# Fitting a minibinder to a Rap1a immunity protein domain

The target is a Rap1a immunity protein domain-containing protein from Hoeflea marina: MWKLAGMVLALVFSVGAAEEPKVTVGEWLTSMDQSEQEIWFAISGKSLDAANEYLKFKSQPPLFCIPPELDFNGTRYRSLFIELIKQHPEIASKDATEFEPFLLIALRNAFQCPSSK

The starting design is a 73-residue minibinder: MDLELSKDEREILKDFEKLKHYFFYLNDPKEIKEILSDPDSAIKFFKKIQNNPDIGIDDEIFFYFMKPLKYIR

Co-folded model of the target and the binder:
Amino acid sequence: MWKLAGMVLALVFSVGAAEEPKVTVGEWLTSMDQSEQEIWFAISGKSLDAANEYLKFKSQPPLFCIPPELDFNGTRYRSLFIELIKQHPEIASKDATEFEPFLLIALRNAFQCPSSK
Amino acid sequence: MDLELSKDEREILKDFEKLKHYFFYLNDPKEIKEILSDPDSAIKFFKKIQNNPDIGIDDEIFFYFMKPLKYIR
């Protein structure tokens, strides 16, 4: 039941499934003010931190290593993502649902984990 | 710069991406902020995600997903 309601909400932002224009990363970002953007980046950034903690629990290397003295929040996650778009403008044309993978790429590139030298 | 995730990275993120997908469906950030600002609304919302058979989230992954979201204001 609620799943059908969620699909109806998705149709508000896009047209049908197979051949419809997608909401791009750029369009998604410009549909919100900065405060709204920062909420989404806080959710996504903390979700990626959760993936790191899950990997540590499984004794696997984390995906990225933010220094513990940095307190990353939605403002900082957003700034990192926007910096990635500036370096790679083609990201703005990707499907908006891809923003979390690109946020992970930005984090991985900015905060590489200490390697086994 | 490497702009692609490895196969292993994508596998690890699959279940977390499903949870993000549900946030995106409800994805008016104002609505998400309202849901997360009230503890009872947040618990109800996440129980819907946890109990949704279409998502099929491992309980350990859901637990780690929930930890950081408790502190978003």
């Amino acid at each position: 039941m609620w799943k059908l309601a969620g699909m109806v909400l998705a149709l508000v932002f896009s047209v049908g499934a197979a051949e419809e224009p997608k909401v791009t990363v750029g369009e998604w970002l410009t549909s919100m003010d900065q405060s709204e953007q920062e909420i989404w980046f806080a959710i996504s950034g903390k979700s990626l931190d959760a993936a790191n903690e899950y990997l540590k629990f499984k004794s696997q290397p984390p995906l990225f290593c933010i220094p513990p003295e940095l307190d990353f929040n939605g403002t900082r996650y957003r700034s990192l993502f926007i910096e990635l778009i500036k370096q790679h403008p083609e990201i703005a044309s990707k499907d908006a649902t891809e923003f979390e993978p690109f946020l992970l790429i930005a984090l991985r590139n900015a905060f590489q984990c200490p390697s086994s030298k | 710069m490497d702009l692609e995730l490895s196969k292993d990275e994508r596998e690890i993120l699959k279940d977390f991406e499903k949870l993000k997908h549900y946030f995106f469906y409800l994805n008016d950030p104002k609505e998400i902020k309202e849901i997360l600002s009230d503890p009872d609304s947040a618990i109800k919302f996440f129980k819907k995600i946890q109990n949704n058979p279409d998502i099929g989230i491992d309980d350990e992954i859901f637990f780690y997903f929930m930890k950081p979201l408790k502190y978003i204001r």

The site is a mostly helical surface of the target. It offers nonpolar side chains such as W40, I43, Y54 and F99, alongside charged ones such as K46, E53 and R108.

Every structure and outcome here is computed, and none has been tested at the bench. Each trial alters the incumbent, the best design so far, and is compared with it. The first incumbent is the starting design, which has no reliably predicted position on the target.

## 1. What does M1P do at the N-terminus?

M1P ranks about the same. Proline replaces a flexible methionine in the binder's opening loop, but neither version docks convincingly, so the starting design stays.

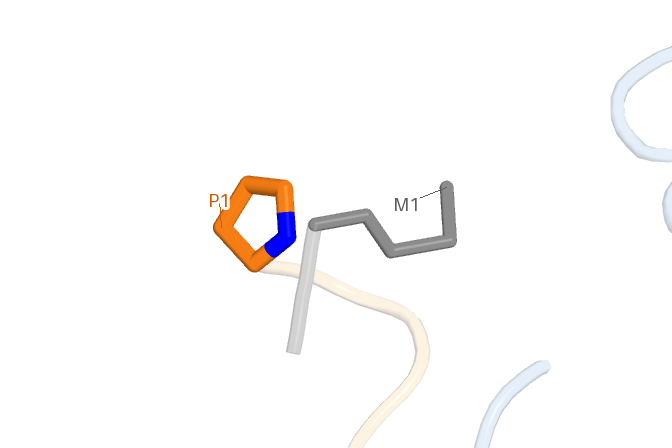
M1P, with the old binder overlaid on the new pose and no target residue near enough to draw; close-ups show old side chains in gray, new ones in orange and target residues in blue. In every panel, a dashed line is a polar contact in that particular model; some don't hold up in repeat predictions, and the text doesn't count them.

## 2. How does P29K fare in helix 2?

P29K makes no real difference to the ranking and is dropped. Lysine adds charge and frees the backbone from proline's ring, yet the binder's placement remains uncertain.

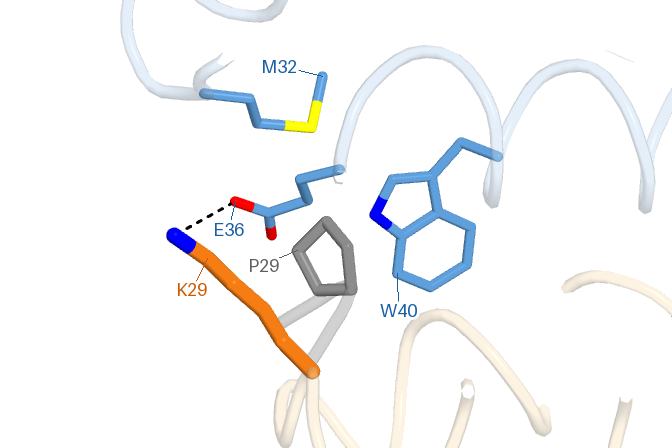
P29K beside target residues M32, E36 and W40.

## 3. What comes of K20E+L26R?

K20E+L26R ranks level with the incumbent. One substitution reverses a charge in the binder's first helix, and the other makes a nonpolar position in that helix positive. No dependable interface emerges, and neither is kept.

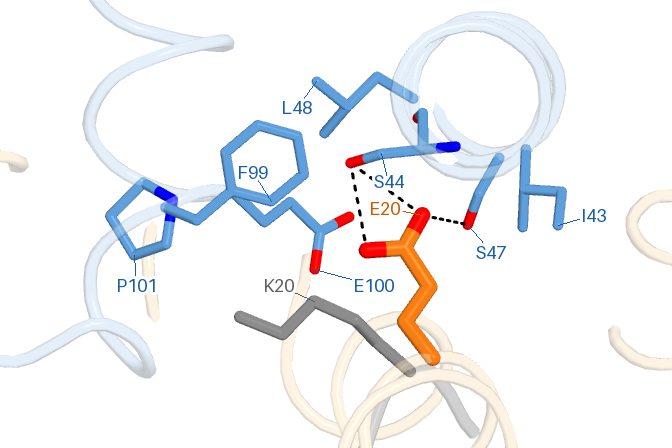
K20E with target residues including I43, S44, F99 and E100.

## 4. Does the shape change in I72L matter?

I72L leaves predicted binding essentially unchanged. It only moves a side-chain branch in the binder's C-terminal loop, and with docking still unresolved, the incumbent stands.

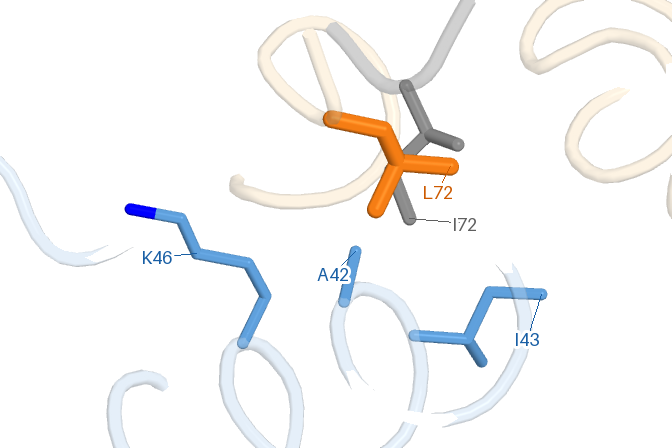
I72L near target residues A42, I43 and K46.

## 5. What happens with E17L?

E17L ranks much like the starting design and is set aside. Leucine gives helix 1 a nonpolar side chain in place of an acid, but the binder still finds no clear seat.

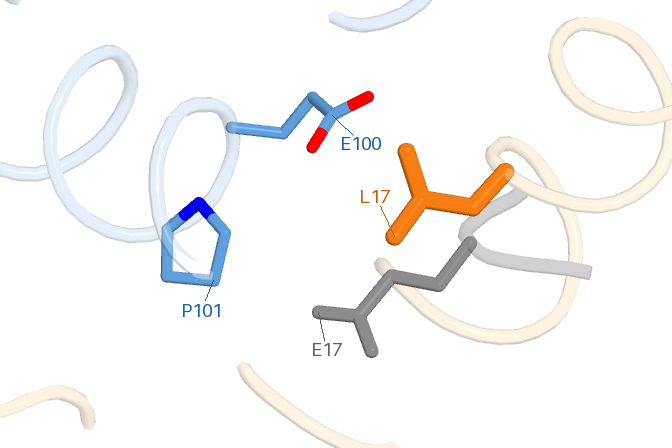
E17L next to target residues E100 and P101.

## 6. How does the binder respond to F23S?

F23S is neutral in the ranking and is not retained. Serine removes an aromatic ring from helix 1, but comparing two designs that lack a credible pose says little about what that ring could do.

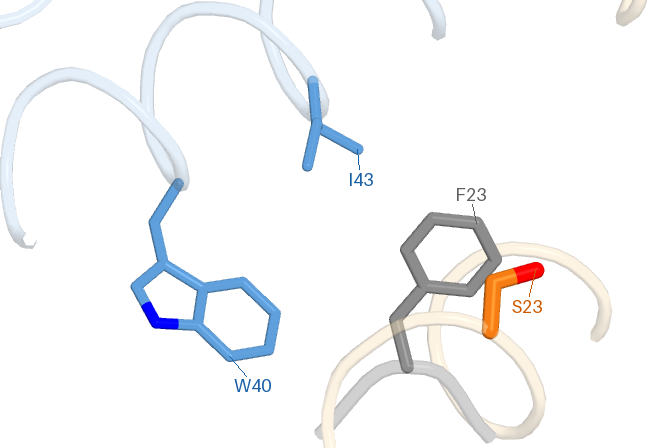
F23S opposite target residues W40 and I43.

## 7. What is the effect of E60D?

E60D neither raises nor lowers the rank appreciably. The acid in helix 4 becomes shorter by one carbon, the pose stays undetermined, and the starting design remains the incumbent.

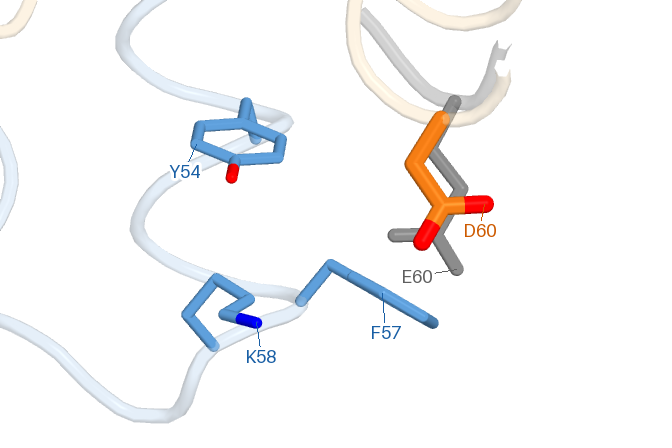
E60D with target residues Y54, F57 and K58.

## 8. What does K20M do in helix 1?

K20M is predicted to improve binding and becomes the incumbent. The lysine version had no definite pose, whereas M20 nestles among target residues W40, I43, S44, S47, F99 and E100.

Methionine is long and flexible like lysine, but uncharged. Burying a charge among largely nonpolar neighbours is costly, which may explain why neither lysine nor the glutamate of trial 3 settled here.

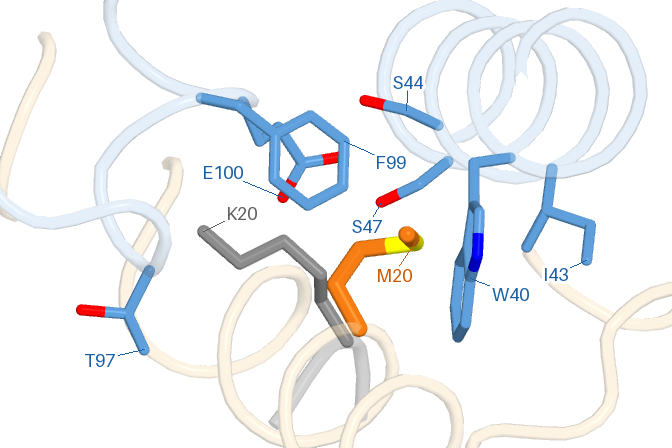
K20M among target residues including W40, I43, F99 and E100.

## 9. How does I12L+K33R compare?

I12L+K33R ranks worse and is discarded. In the incumbent, the binder's I12 in helix 1 rests against target L55 and L63, while its K33 in helix 2 lies on target I39. After the substitutions, the pose becomes uncertain again.

Leucine branches differently from isoleucine, and arginine has a broader charged tip than lysine. Either could fit poorly, and this trial cannot separate them.

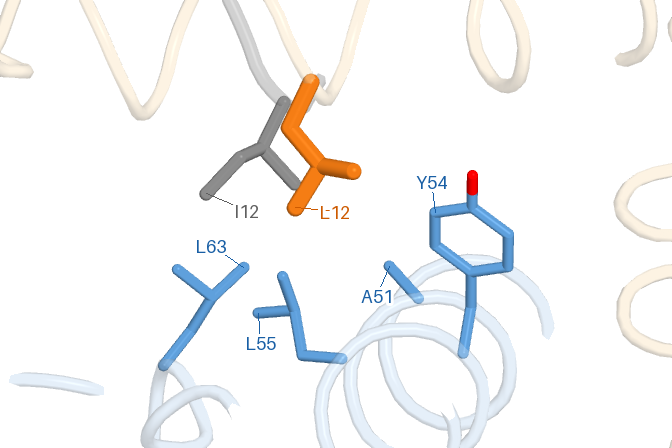
I12L beside target residues A51, Y54, L55 and L63.

## 10. What follows from L69K in the C-terminal loop?

L69K is predicted to bind far better and is carried forward. The binder's L69 only grazed target K46, and K69 has no consistent partner, so local contacts do not explain the gain.

Elsewhere, binder F16 meets target Y54, and binder Y64 meets target A50. The binder loses I61's contact with Y54 and E60's salt bridge to target K58, and its E17 approaches the like-charged target E98. Perhaps lysine suits a largely exposed position and favors a different seating of the helices.

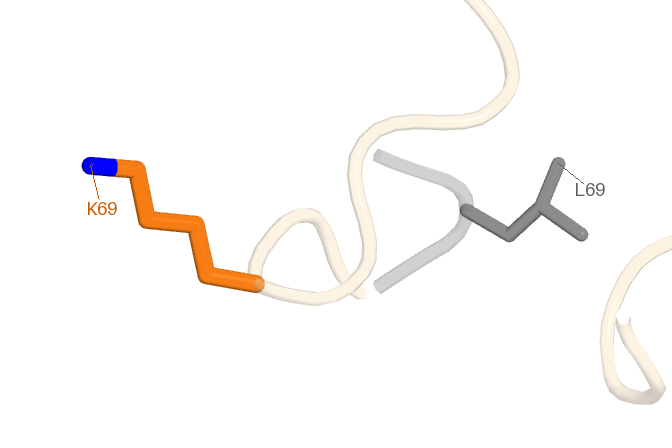
L69K, with the old binder overlaid on the new pose and no target residue close enough to show.

## 11. Where does I12V+K30R land?

I12V+K30R ranks better and takes over as the incumbent. The binder's smaller V12 keeps target L55 but no longer reaches L63. In helix 2, R30 lies against target I39, as K30 did. Salt bridges also appear from binder K69 to target E53 and from binder K70 to target D71.

Valine preserves isoleucine's branching next to the backbone, which the leucine of trial 9 lacks. That may suit position 12, but both trials involved a second substitution, so the credit cannot be assigned.

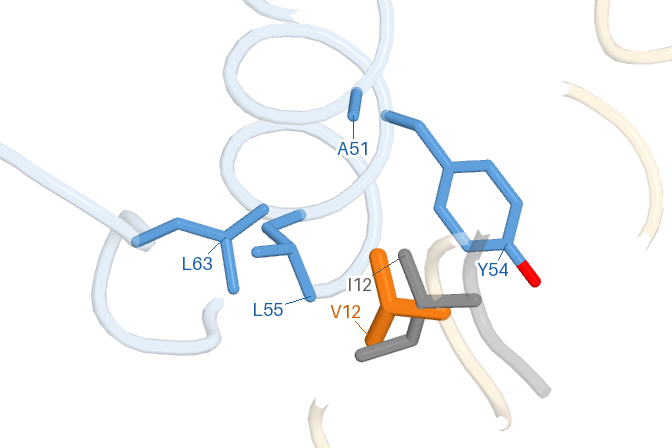
I12V near target residues A51, Y54, L55 and L63.

## 12. What changes with E9Q?

E9Q is predicted to impair binding severely and is rejected. The binder's E9, in helix 1, forms a salt bridge with target R108. Neutral Q9 instead touches target L55 and L63 and hydrogen bonds to the backbone of P61 and P62.

The pose shifts, and binder L3 leaves target H88, E90 and I91 for L104. Since glutamine is nearly the same shape as glutamate, the charge probably holds this end of the binder in place.

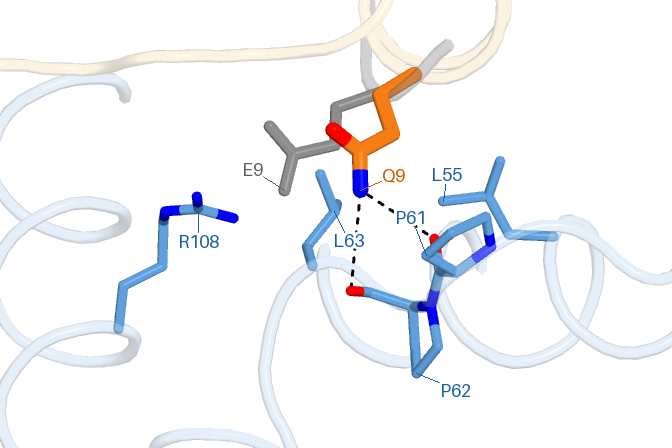
E9Q, with the old binder overlaid on the new pose, beside target L55, P61, P62, L63 and R108.

## 13. And what about E9H?

E9H ranks far worse, so E9 stays. In place of the salt bridge to target R108, the histidine variant offers no trustworthy pose at all. Histidine, like glutamine, can hydrogen bond but supplies no negative charge, strengthening the inference that R108 needs an acidic partner.

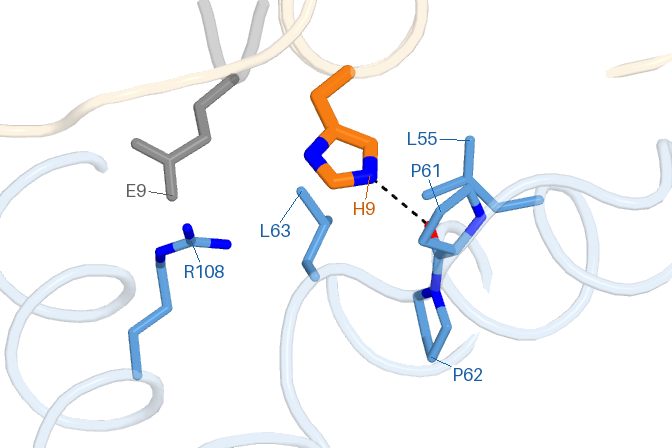
E9H with target residues L55, P61, P62, L63 and R108.

## 14. What does R73F do at the C-terminus?

R73F is predicted to bind worse and is not adopted. The binder's R73 makes a backbone-to-backbone hydrogen bond with target G74, whereas F73 lies across target I39, A42 and I43.

That looks like a good home for a ring, but binder R30 trades I39 for a salt bridge with target E36. Binder F65 also loses target K46, and the bridge from binder K69 to target E53 disappears. The new packing may disturb more than it adds.

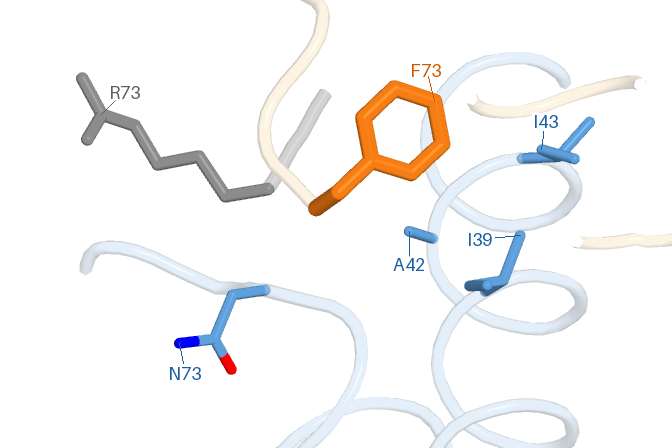
R73F alongside target residues I39, A42, I43 and N73.

## 15. How does Y25K play out?

Y25K ranks worse, leaving the incumbent in place. Neither side chain at this helix 1 position touches the target consistently, so any effect is probably indirect. Binder I32 gains target W40, but binder I72 leaves target A42, and the salt bridges from binder K69 and K70 are lost. The tyrosine may help support the binder's own fold.

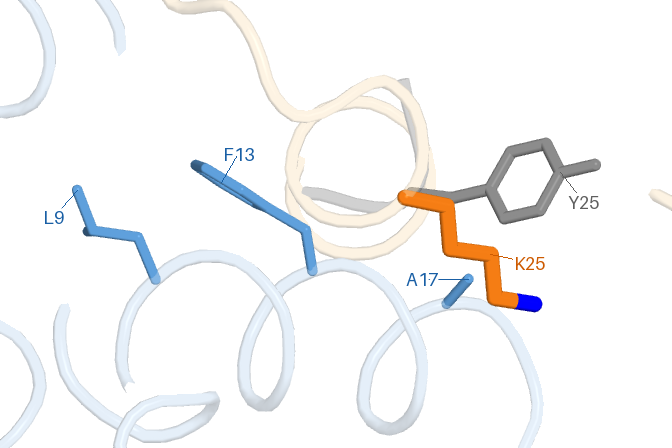
Y25K with target residues L9, F13 and A17.

## 16. What is the result of F23L?

F23L is predicted to impair binding and is dropped. From helix 1, the binder's F23 spans target W40 and I43, while L23 reaches only W40. Binder M20 picks up target W40 and S47, and binder R30 moves from target I39 to E36.

Leucine is still nonpolar, but seems too small to cover the patch as the ring does. The neutral F23S result is no contradiction, because that binder had no settled interface to lose.

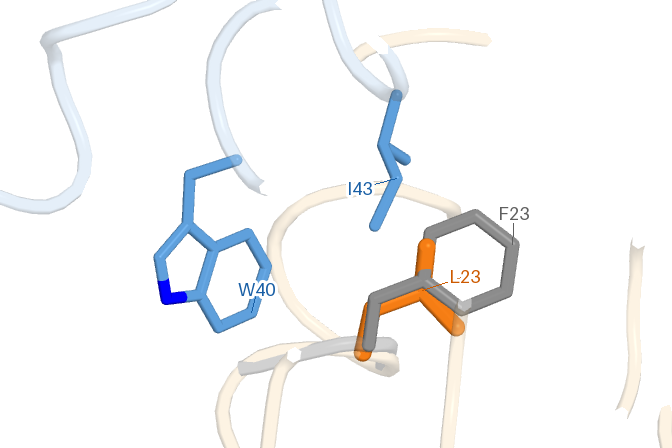
F23L facing target residues W40 and I43.

## 17. How does F24M+K33L turn out?

F24M+K33L is predicted to bind better and becomes the incumbent. In helix 1, the binder's M24 keeps the contacts F24 made with target W28, W40, A96, T97 and F99, giving up only L9. In helix 2, where K33 touched just target I39, L33 also reaches A42, I43 and K46.

Binder L13 moves from target L104 to P101, and binder L36 gains target K46. The binder loses F65's backbone hydrogen bond to K46 and K70's bridge to target D71.

Leucine plausibly suits this greasy patch better than lysine or the arginine of trial 9, while methionine may adapt well to its aromatic neighbours. Neither substitution is tested alone.

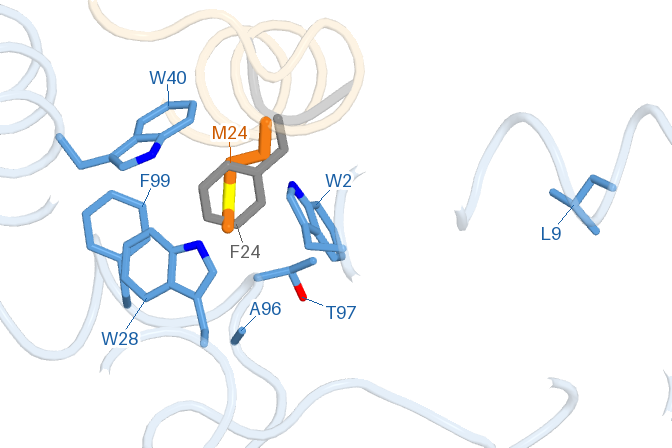
F24M among target residues including W28, W40, A96, T97 and F99.

## 18. What does I61F+Y64I do in helix 4?

I61F+Y64I ranks far worse and is turned down. Binder position 61 has no regular target contact with either side chain. Binder Y64, however, lies against target A50, E53, Y54 and F57, and I64 holds none of them.

The pose shifts, taking binder M24 off target A96 and T97 and binder P29 off target E36. Losing the tyrosine's broad ring is a likely cause, though the bulkier F61 could also disrupt the binder.

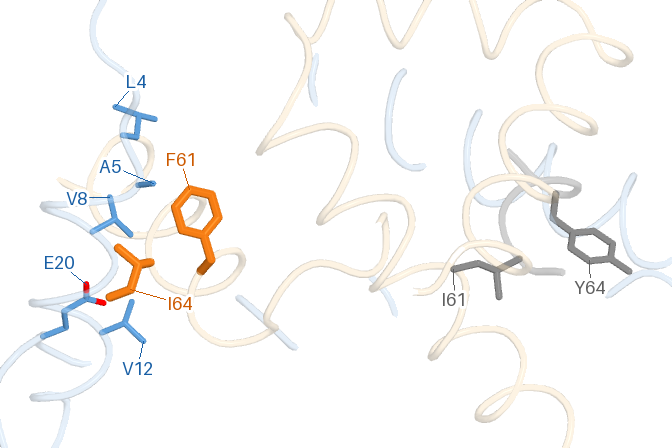
I61F+Y64I, with the old binder overlaid on the new pose, near target L4, A5, V8, V12 and E20.

## 19. How does E9Q+Y64I fare?

E9Q+Y64I is predicted to bind far worse, and the incumbent holds. Binder Q9 again exchanges the salt bridge to target R108 for contacts around L55 and P61 to L63, while I64 again loses the tyrosine's patch. The pose moves, and the binder's M1, L3 and L5 leave target N109, H88 and P101, respectively.

E9Q was already very damaging alone in trial 12, so this result cannot establish the cost of Y64I.

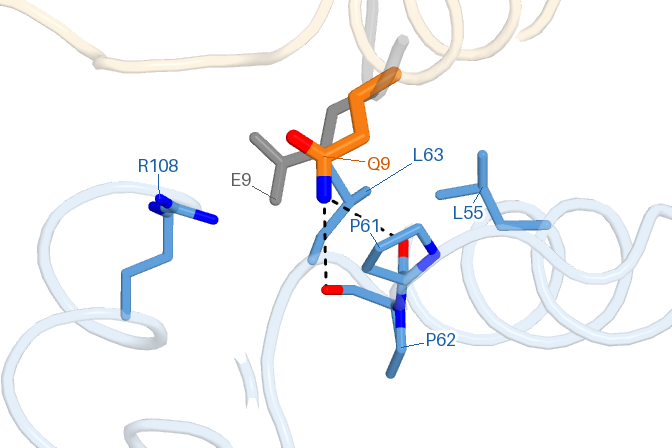
E9Q, with the old binder overlaid on the new pose, next to target L55, P61, P62, L63 and R108.

## What this target wants from a binder

The best design comes from trial 17 and carries I12V+K20M+F24M+K30R+K33L+L69K. It ranks far better than the start and has a confidently predicted interface.

Its sequence is: MDLELSKDEREVLKDFEKLMHYFMYLNDPREILEILSDPDSAIKFFKKIQNNPDIGIDDEIFFYFMKPKKYIR

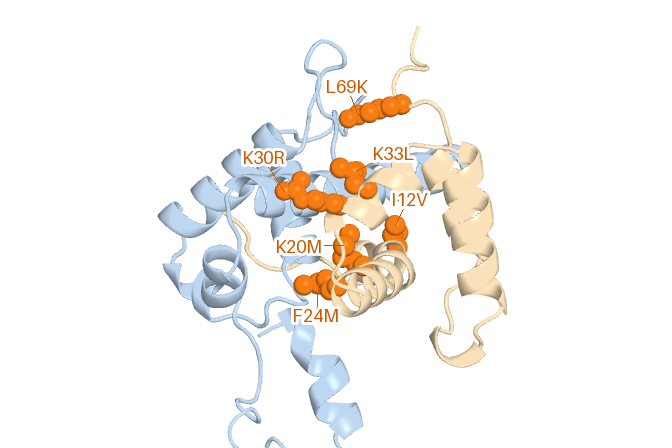
The final complex, with the target in pale blue, the binder in pale orange and side chains that differ from the start as orange spheres.

The predictions favor a nonpolar center over target W40, I43 and F99. On the binder, that means methionine at 20 and an aromatic ring at 23. Methionine at 24 and leucine at 33 extend this surface, although they are supported only as a pair. So are valine at 12, against target L55, and arginine at 30, which lies on target I39 and hydrogen bonds to S35.

Around that center, the predictions favor glutamate at binder position 9 to pair with target R108. The binder's Y64, covering target A50, E53, Y54 and F57, also appears worth keeping, though it is never changed alone. At the edge, lysine is preferred over leucine at binder position 69, which ends up against target D49, and tyrosine over lysine at 25.

The modelled results argue against removing the binder's negative charge at 9, placing a charge at 20, shrinking the ring at 23, or putting phenylalanine at 73, where new contacts come at the expense of existing ones.